Engineer: The target is ferrous iron transport protein A from Sphingobium, with this sequence: MSRAINLSTTPETVQALCVRHNVGISTLEALPEGGCRVVLLNMVGADMVRLKMKDKIIKGTVIRSGQYHARAAGIRPR

The starting binder is a nanobody: QVQLQESGGGLVQAGGSLRLSCAASGNILSKYHNGWYRQAPGKEREFVAAIDINGNTYYADSVKGRFTISRDNAKNTVYLQMNSLKPEDTAVYYCASGSNDYWGQGTQVTVSS

The predicted pose of the binder on its target:
């Protein structure tokens, strides 16, 4: 199971949820087209975020910050 | 070091019940969410149930209405009450804590038809 989740809410909202539930975050990144990507420290934490934010999970492919910067600079995405 | 120890598994006929227990060696259950997972042969480990810091409970769709997770913070123990068991519930059941990537040893549940 993946510890990474793409969410249609702000990084601040995700961070607040994780603090409230003592869920450890490995990485948290704002997505260029809205929302954020969070990677949790463990699978149990990731499942908690999925359960709490079920209606905000972005299905499918997202543009990551590194990809957006590369595309904006004329560099092909990796 | 925190250890998780599952117990309560066994062989049961379809329609029967079992109660699993997960005892933690550290004082971690009140500070983190806790969960049960299961793994059948040849399958990935899957989520079964969870209980958060505030006592809210969550279930996989496949077990809703049949399984109940609960926690006794005084005994540092999490339980999974499994009712109306089906052969597809056959698996090794693991408890887990949100404090780390620790898994218990697992307890085998076998449901015969």

How does it sit on the target?

Analyst: All the structures and outcomes here are computed predictions, and none is a measurement. Numbering runs sequentially along each chain, without an antibody scheme.

The nanobody covers a largely helical patch, where the target's hydrophobic Met43, Val44, Met48 and Leu51 lie among polar residues. In CDR1, His33 rests against the target's Val44 and Met48, while Lys31 and Tyr32 meet its Asn22. In CDR2, Asp52 forms a salt bridge with the target's Lys52, Ile53 touches its His21, and Tyr58 lies against its Leu51 and Lys52. CDR3 makes backbone hydrogen bonds to the target's Asn42. The framework contributes Phe47, Trp103 and Tyr37, the last hydrogen-bonding to the target's Asp47.

Engineer: What happens in the binder's CDR3 with methionine in place of Gly98 and glycine in place of Ser99?

Analyst: The pair is expected to hurt, so the starting design stays. Gly98 has a backbone hydrogen bond to the target's Asn42, which Ser99 only grazes. The mutant has no reliable placement, so its contacts are unknown. Moving a glycine along the loop may change the backbone shape behind that bond, but the two swaps can't be judged separately.

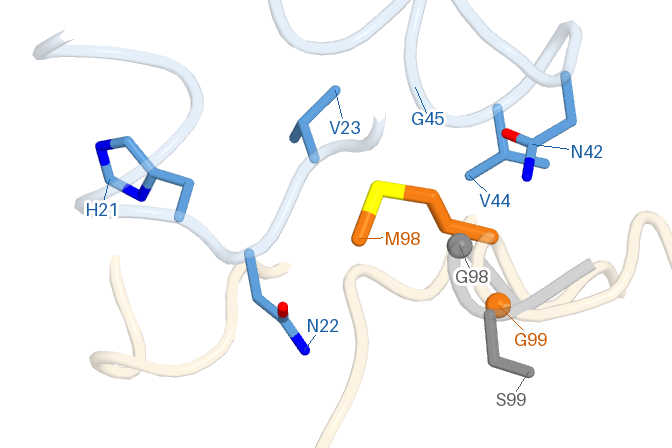
Methionine in place of Gly98 and glycine in place of Ser99 near the target's Asn42 and Val44, with old side chains gray, new ones orange and target residues blue. Dashes in these pictures mark polar contacts in a single prediction; a bond that most other predictions lack is treated as absent in the text.

Engineer: What about arginine in place of Asp52?

Analyst: That mutant is less likely to bind, by the model, and is dropped. Besides pairing with the target's Lys52, Asp52 sits against its His21 and Met48. Where arginine would settle is uncertain, but a long, positive side chain plausibly crowds this spot and repels the lysine.

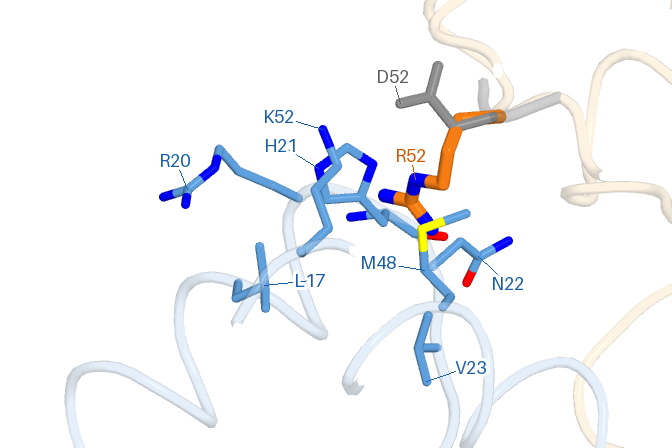
Arginine in place of Asp52, laid onto the earlier design's pose, with the target's His21, Met48 and Lys52.

Engineer: And asparagine in place of Asp52?

Analyst: The predicted effect is positive and large, making this the best design so far. The salt bridge goes, and Asn52 instead hydrogen-bonds to the backbone of the target's His21. Asparagine is about the size of aspartate, but it is neutral and can donate a hydrogen bond. That probably suits a position beside the target's backbone and hydrophobic Met48, where a charge is costly to shield from water.

Other contacts shift too. The binder's His33 now touches the target's Asn22 and bonds to its backbone, and Ala50 meets the target's Met48. Lys31 and Tyr32 let go of Asn22, and Tyr37 loses its packing against the target's Met43.

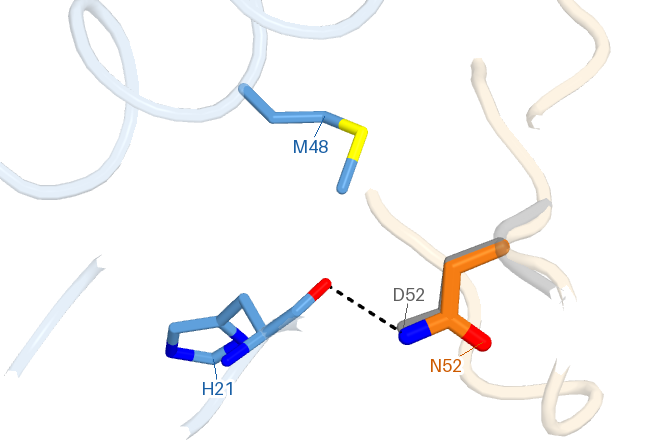
Asparagine in place of Asp52, with the old binder laid onto the new pose beside the target's His21 and Met48.

Engineer: Keeping Asn52, suppose we put aspartate in place of Asn54, proline in place of Tyr59 and lysine in place of Gly98.

Analyst: Together they are predicted to destabilize the complex severely, and none is kept. Beforehand, Asn54 hydrogen-bonds to the target's Asn22, Tyr59 brushes its Leu51, and the Gly98 backbone bonds to its Asn42. No dependable arrangement emerges afterward. Aspartate lacks the amide's donor, proline restricts the backbone, and lysine adds bulk and charge, so any of them could contribute.

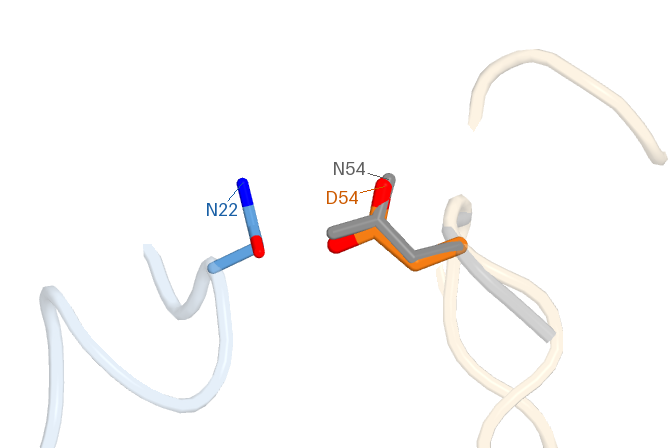
Aspartate in place of Asn54, laid onto the earlier pose, with the target's Asn22.

Engineer: How about tryptophan in place of Asn34, valine in place of Gly35 and histidine in place of Ile53?

Analyst: This mutant is predicted to bind far more weakly than the best design so far. Asn34 and Gly35 only skim the target's Val44, and Ile53 now leans on its Asn22. The new contacts can't be trusted. Extra bulk at 34 and 35 might distort the nanobody's binding face, though the histidine could matter as well.

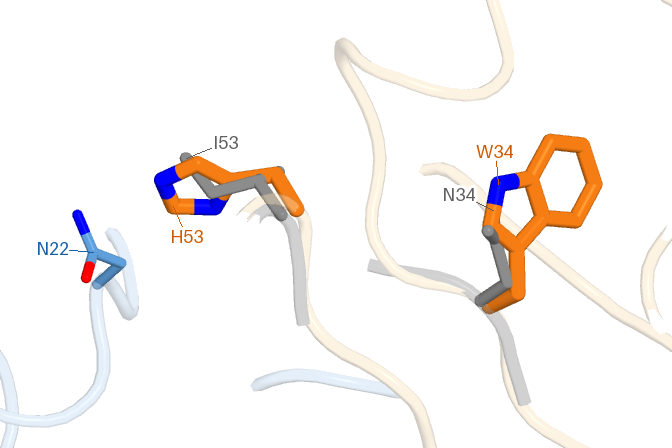
Histidine in place of Ile53 and tryptophan in place of Asn34, laid onto the earlier pose, with the target's Asn22.

Engineer: What do lysine in place of Asn52, glutamate in place of Tyr58 and threonine in place of Ala96 do?

Analyst: Their predicted effect is strongly negative, so they are set aside. Asn52 supplies the bond to the target's His21 backbone. Tyr58 also hydrogen-bonds to His21 and spreads across the target's Met48, Leu51 and Lys52, while Ala96 hardly reaches its Val44. The mutant's position is unresolved, but trading a compact amide and a broad ring for charged chains could undo much of CDR2's fit.

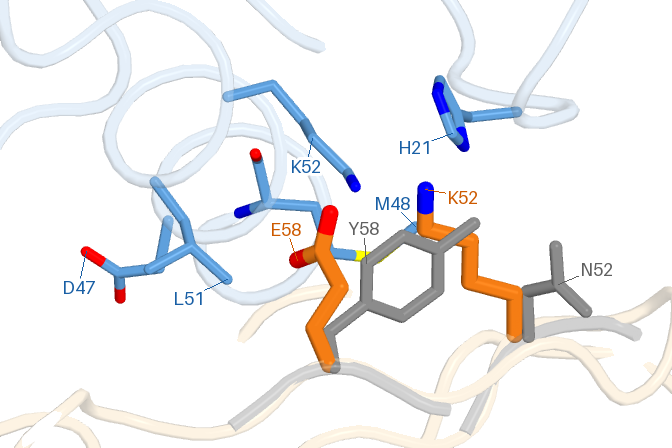
Glutamate in place of Tyr58 and lysine in place of Asn52, laid onto the earlier pose, with the target's His21, Met48, Leu51 and Lys52.

Engineer: And methionine in place of Ile53?

Analyst: That swap is expected to hurt, and isoleucine stays. Both side chains rest against the target's Asn22, so the contacts don't explain the difference. The more flexible methionine may simply cost more to hold still.

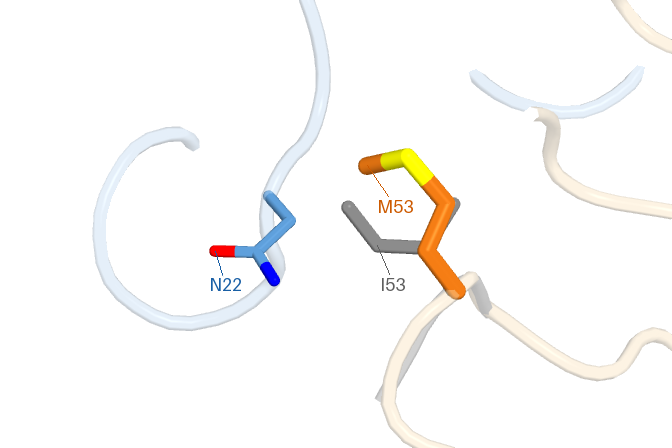
Methionine in place of Ile53 beside the target's Asn22.

Engineer: What about threonine in place of Ala50?

Analyst: By the model, the mutant is much less likely to bind, so alanine stays. Its methyl group sits against the target's Met48, whereas with threonine there is no convincing fit. I infer that the space is too tight, or too hydrophobic, for a branched side chain carrying a hydroxyl.

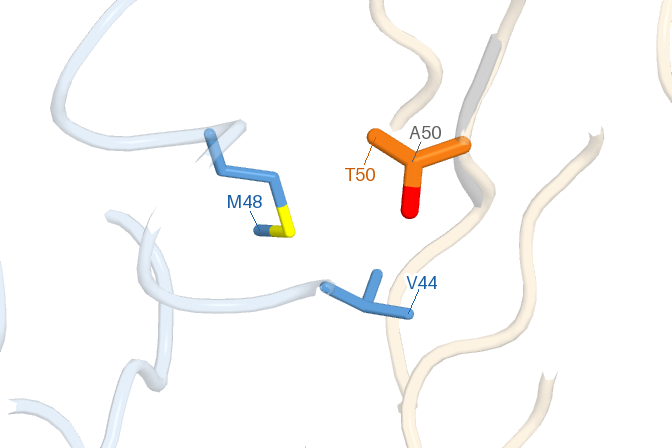
Threonine in place of Ala50, laid onto the earlier pose, with the target's Val44 and Met48.

Engineer: Suppose we put glutamine in place of His33 and histidine in place of Tyr59.

Analyst: The pair is predicted to stabilize the complex and gives the best design so far. Like His33, Gln33 bonds to the backbone of the target's Asn22 and lies against its Val44 and Met48. It gives up packing against Asn22 but adds a hydrogen bond to the target's Asn42. Position 59 only grazes the target's Leu51 either way, and the binder's Arg45 gains contact with the target's Met1. An amide bridging both asparagines is a plausible explanation, though neither swap is tested alone.

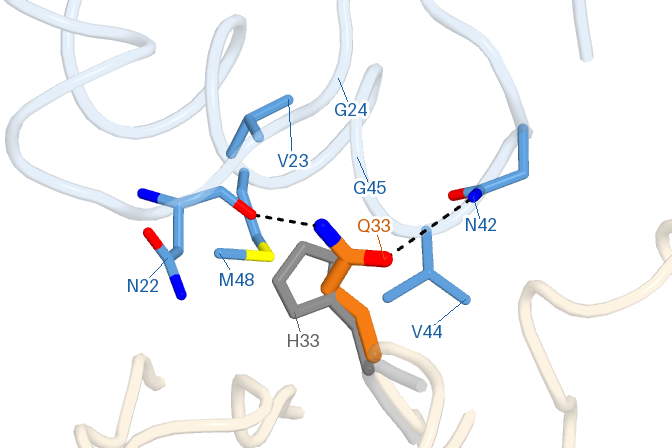
Glutamine in place of His33 among the target's Asn22, Asn42, Val44 and Met48.

Engineer: With those carried forward, what does asparagine in place of Tyr58 do?

Analyst: It is predicted to make binding much weaker, and tyrosine is retained. Tyr58 hydrogen-bonds to the target's His21 and lies against that residue, Met48 and Lys52. The mutant can't be placed with any certainty. Asparagine can form hydrogen bonds too, but it probably lacks the reach and surface of the ring.

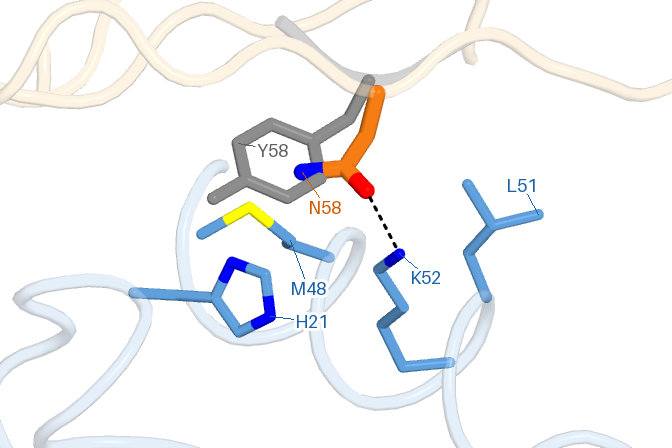
Asparagine in place of Tyr58, with the target's His21, Met48, Leu51 and Lys52.

Engineer: How about glycine in place of Lys31, aspartate in place of His59 and serine in place of Asn100?

Analyst: These are expected to help, and the mutant becomes the best design so far. Positions 31 and 100 have no lasting contact with the target before or after, and 59 still just brushes its Leu51. Elsewhere, the binder's Asn52 gains packing against the target's Met48. The swapped residues' own contacts don't explain the gain. Loop shape or overall charge may be involved, and no single swap can take the credit.

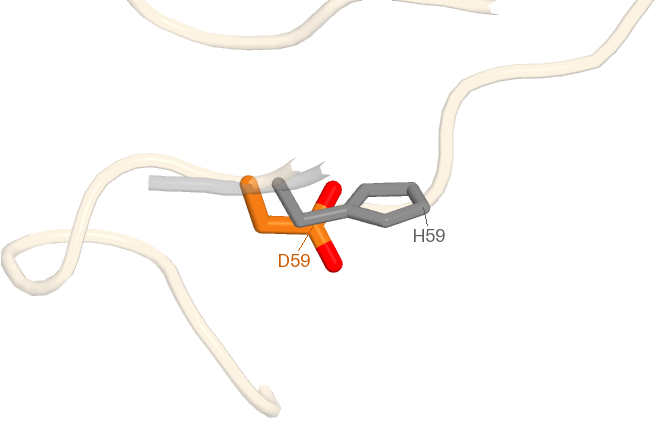
Aspartate in place of His59, with no target residue close enough to draw.

Engineer: From that design, what about alanine in place of Ser99?

Analyst: The predicted effect is neutral, so serine stays. Neither residue engages the target consistently, which suggests that the hydroxyl matters little here.

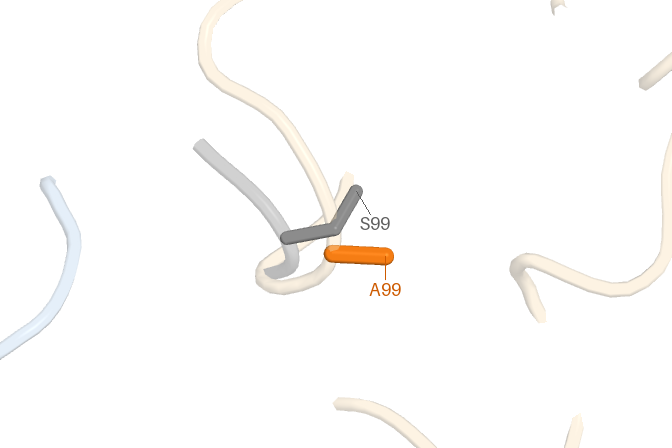
Alanine in place of Ser99, with no target residue near enough to show.

Engineer: And alanine in place of Ser99 together with asparagine in place of Asp101?

Analyst: That mutant is about as likely to bind, by the model, and isn't adopted. Neither CDR3 position holds on to the target, with the old side chains or the new.

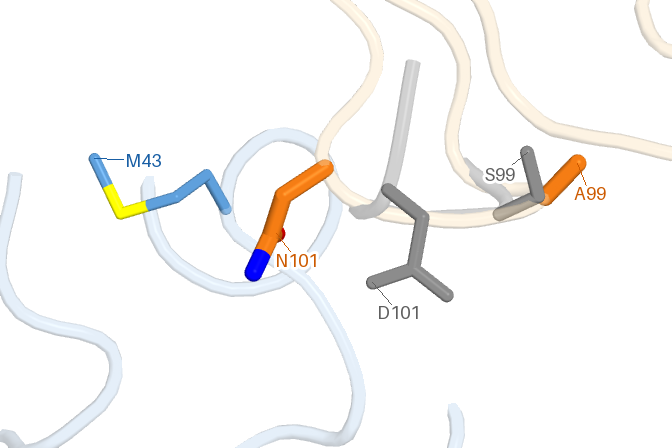
Asparagine in place of Asp101 and alanine in place of Ser99, with the target's Met43.

Engineer: What does asparagine in place of Asp101 do alone?

Analyst: It is expected neither to help nor to hurt, and aspartate stays. Position 101 has no regular partner on the target in either form. The backbone bond from Gly98 to the target's Asn42 disappears, so that bond may be dispensable in this design.

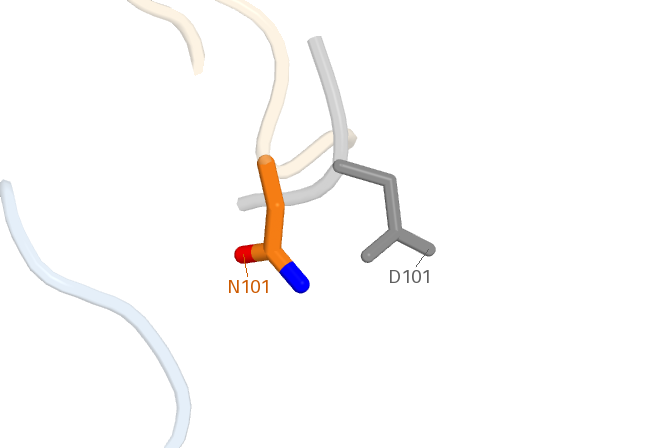
Asparagine in place of Asp101, with no target residue within drawing range.

Engineer: What about aspartate in place of Gly55?

Analyst: Predicted stability is essentially unchanged, so the swap isn't kept. Neither residue stays in touch with the target. The binder's Asp101 picks up a hydrogen bond to the backbone of the target's Met43, with no evident net benefit.

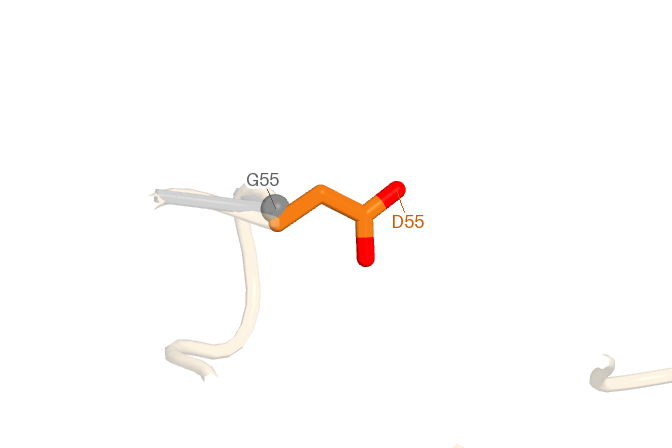
Aspartate in place of Gly55, with no target residue close enough to appear.

Engineer: And histidine in place of Asn34, tyrosine in place of Asn52 and phenylalanine in place of Ile53?

Analyst: That combination is predicted to destabilize the complex greatly. In the best design so far, Asn34 skims the target's Val44, Asn52 bonds to its His21 backbone and touches its Met48, and Ile53 rests on its Asn22. The mutant has no trustworthy pose. The rings may overcrowd the site, and tyrosine is unlikely to reproduce asparagine's bond, but their shares can't be separated.

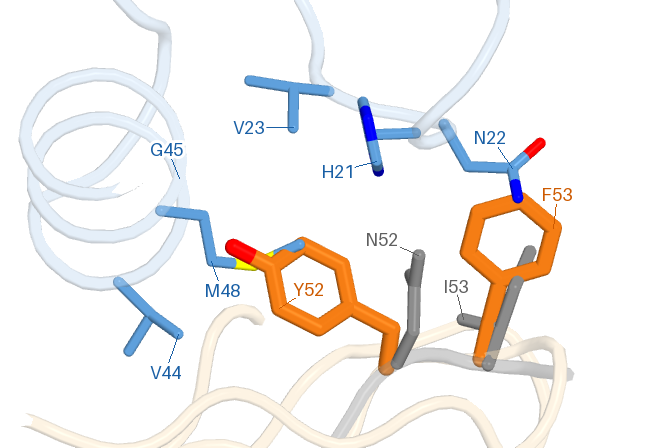
Tyrosine in place of Asn52 and phenylalanine in place of Ile53, laid onto the earlier pose, with the target's His21, Asn22 and Met48.

Engineer: Which design comes out best overall?

Analyst: The one with glycine in place of Lys31, glutamine in place of His33, asparagine in place of Asp52, aspartate in place of Tyr59 and serine in place of Asn100. By the model, it is far more likely to bind than the start, and its interface is predicted with confidence.

Its sequence is: QVQLQESGGGLVQAGGSLRLSCAASGNILSGYQNGWYRQAPGKEREFVAAININGNTYDADSVKGRFTISRDNAKNTVYLQMNSLKPEDTAVYYCASGSSDYWGQGTQVTVSS

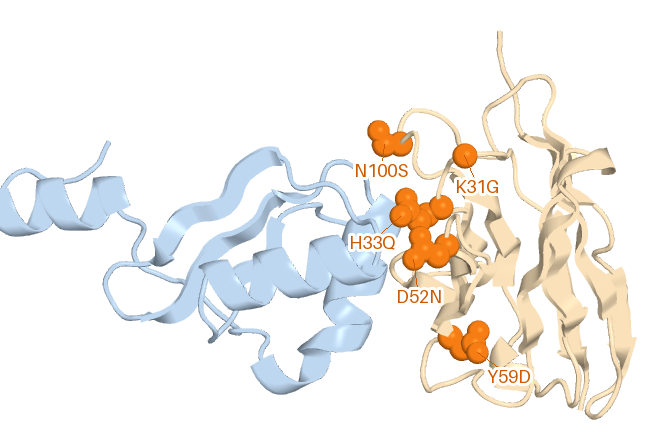
The whole final complex, with the target pale blue, the binder pale orange and side chains that differ from the start as orange spheres.

Engineer: So what does this target want from a binder?

Analyst: The predictions favor close packing around the target's Met48, with neutral hydrogen-bonding groups facing its His21 and Asn22. On the binder, single swaps support a small alanine at 50, a compact amide at 52, isoleucine over methionine at 53, and tyrosine's ring at 58. Gln33 fits the pattern, covering the target's Val44 and Met48 while bonding to its Asn22 backbone.

Around that core in the final model, Tyr37 bonds to the target's Asp47 and Met43 backbone, Phe47 lies against its Asp47, and Asp61 forms a salt bridge with its Lys54, though no swap tests these framework residues. Gly98 reaches the target's Asn42 through a backbone bond, and positions 55, 99 and 101 tolerate the swaps tried.

The predictions argue against charge or bulk at 52, a larger polar residue at 50 and a short replacement for Tyr58. Enlarging 34, 35 or 98 also looks risky, although that evidence comes only from combined swaps.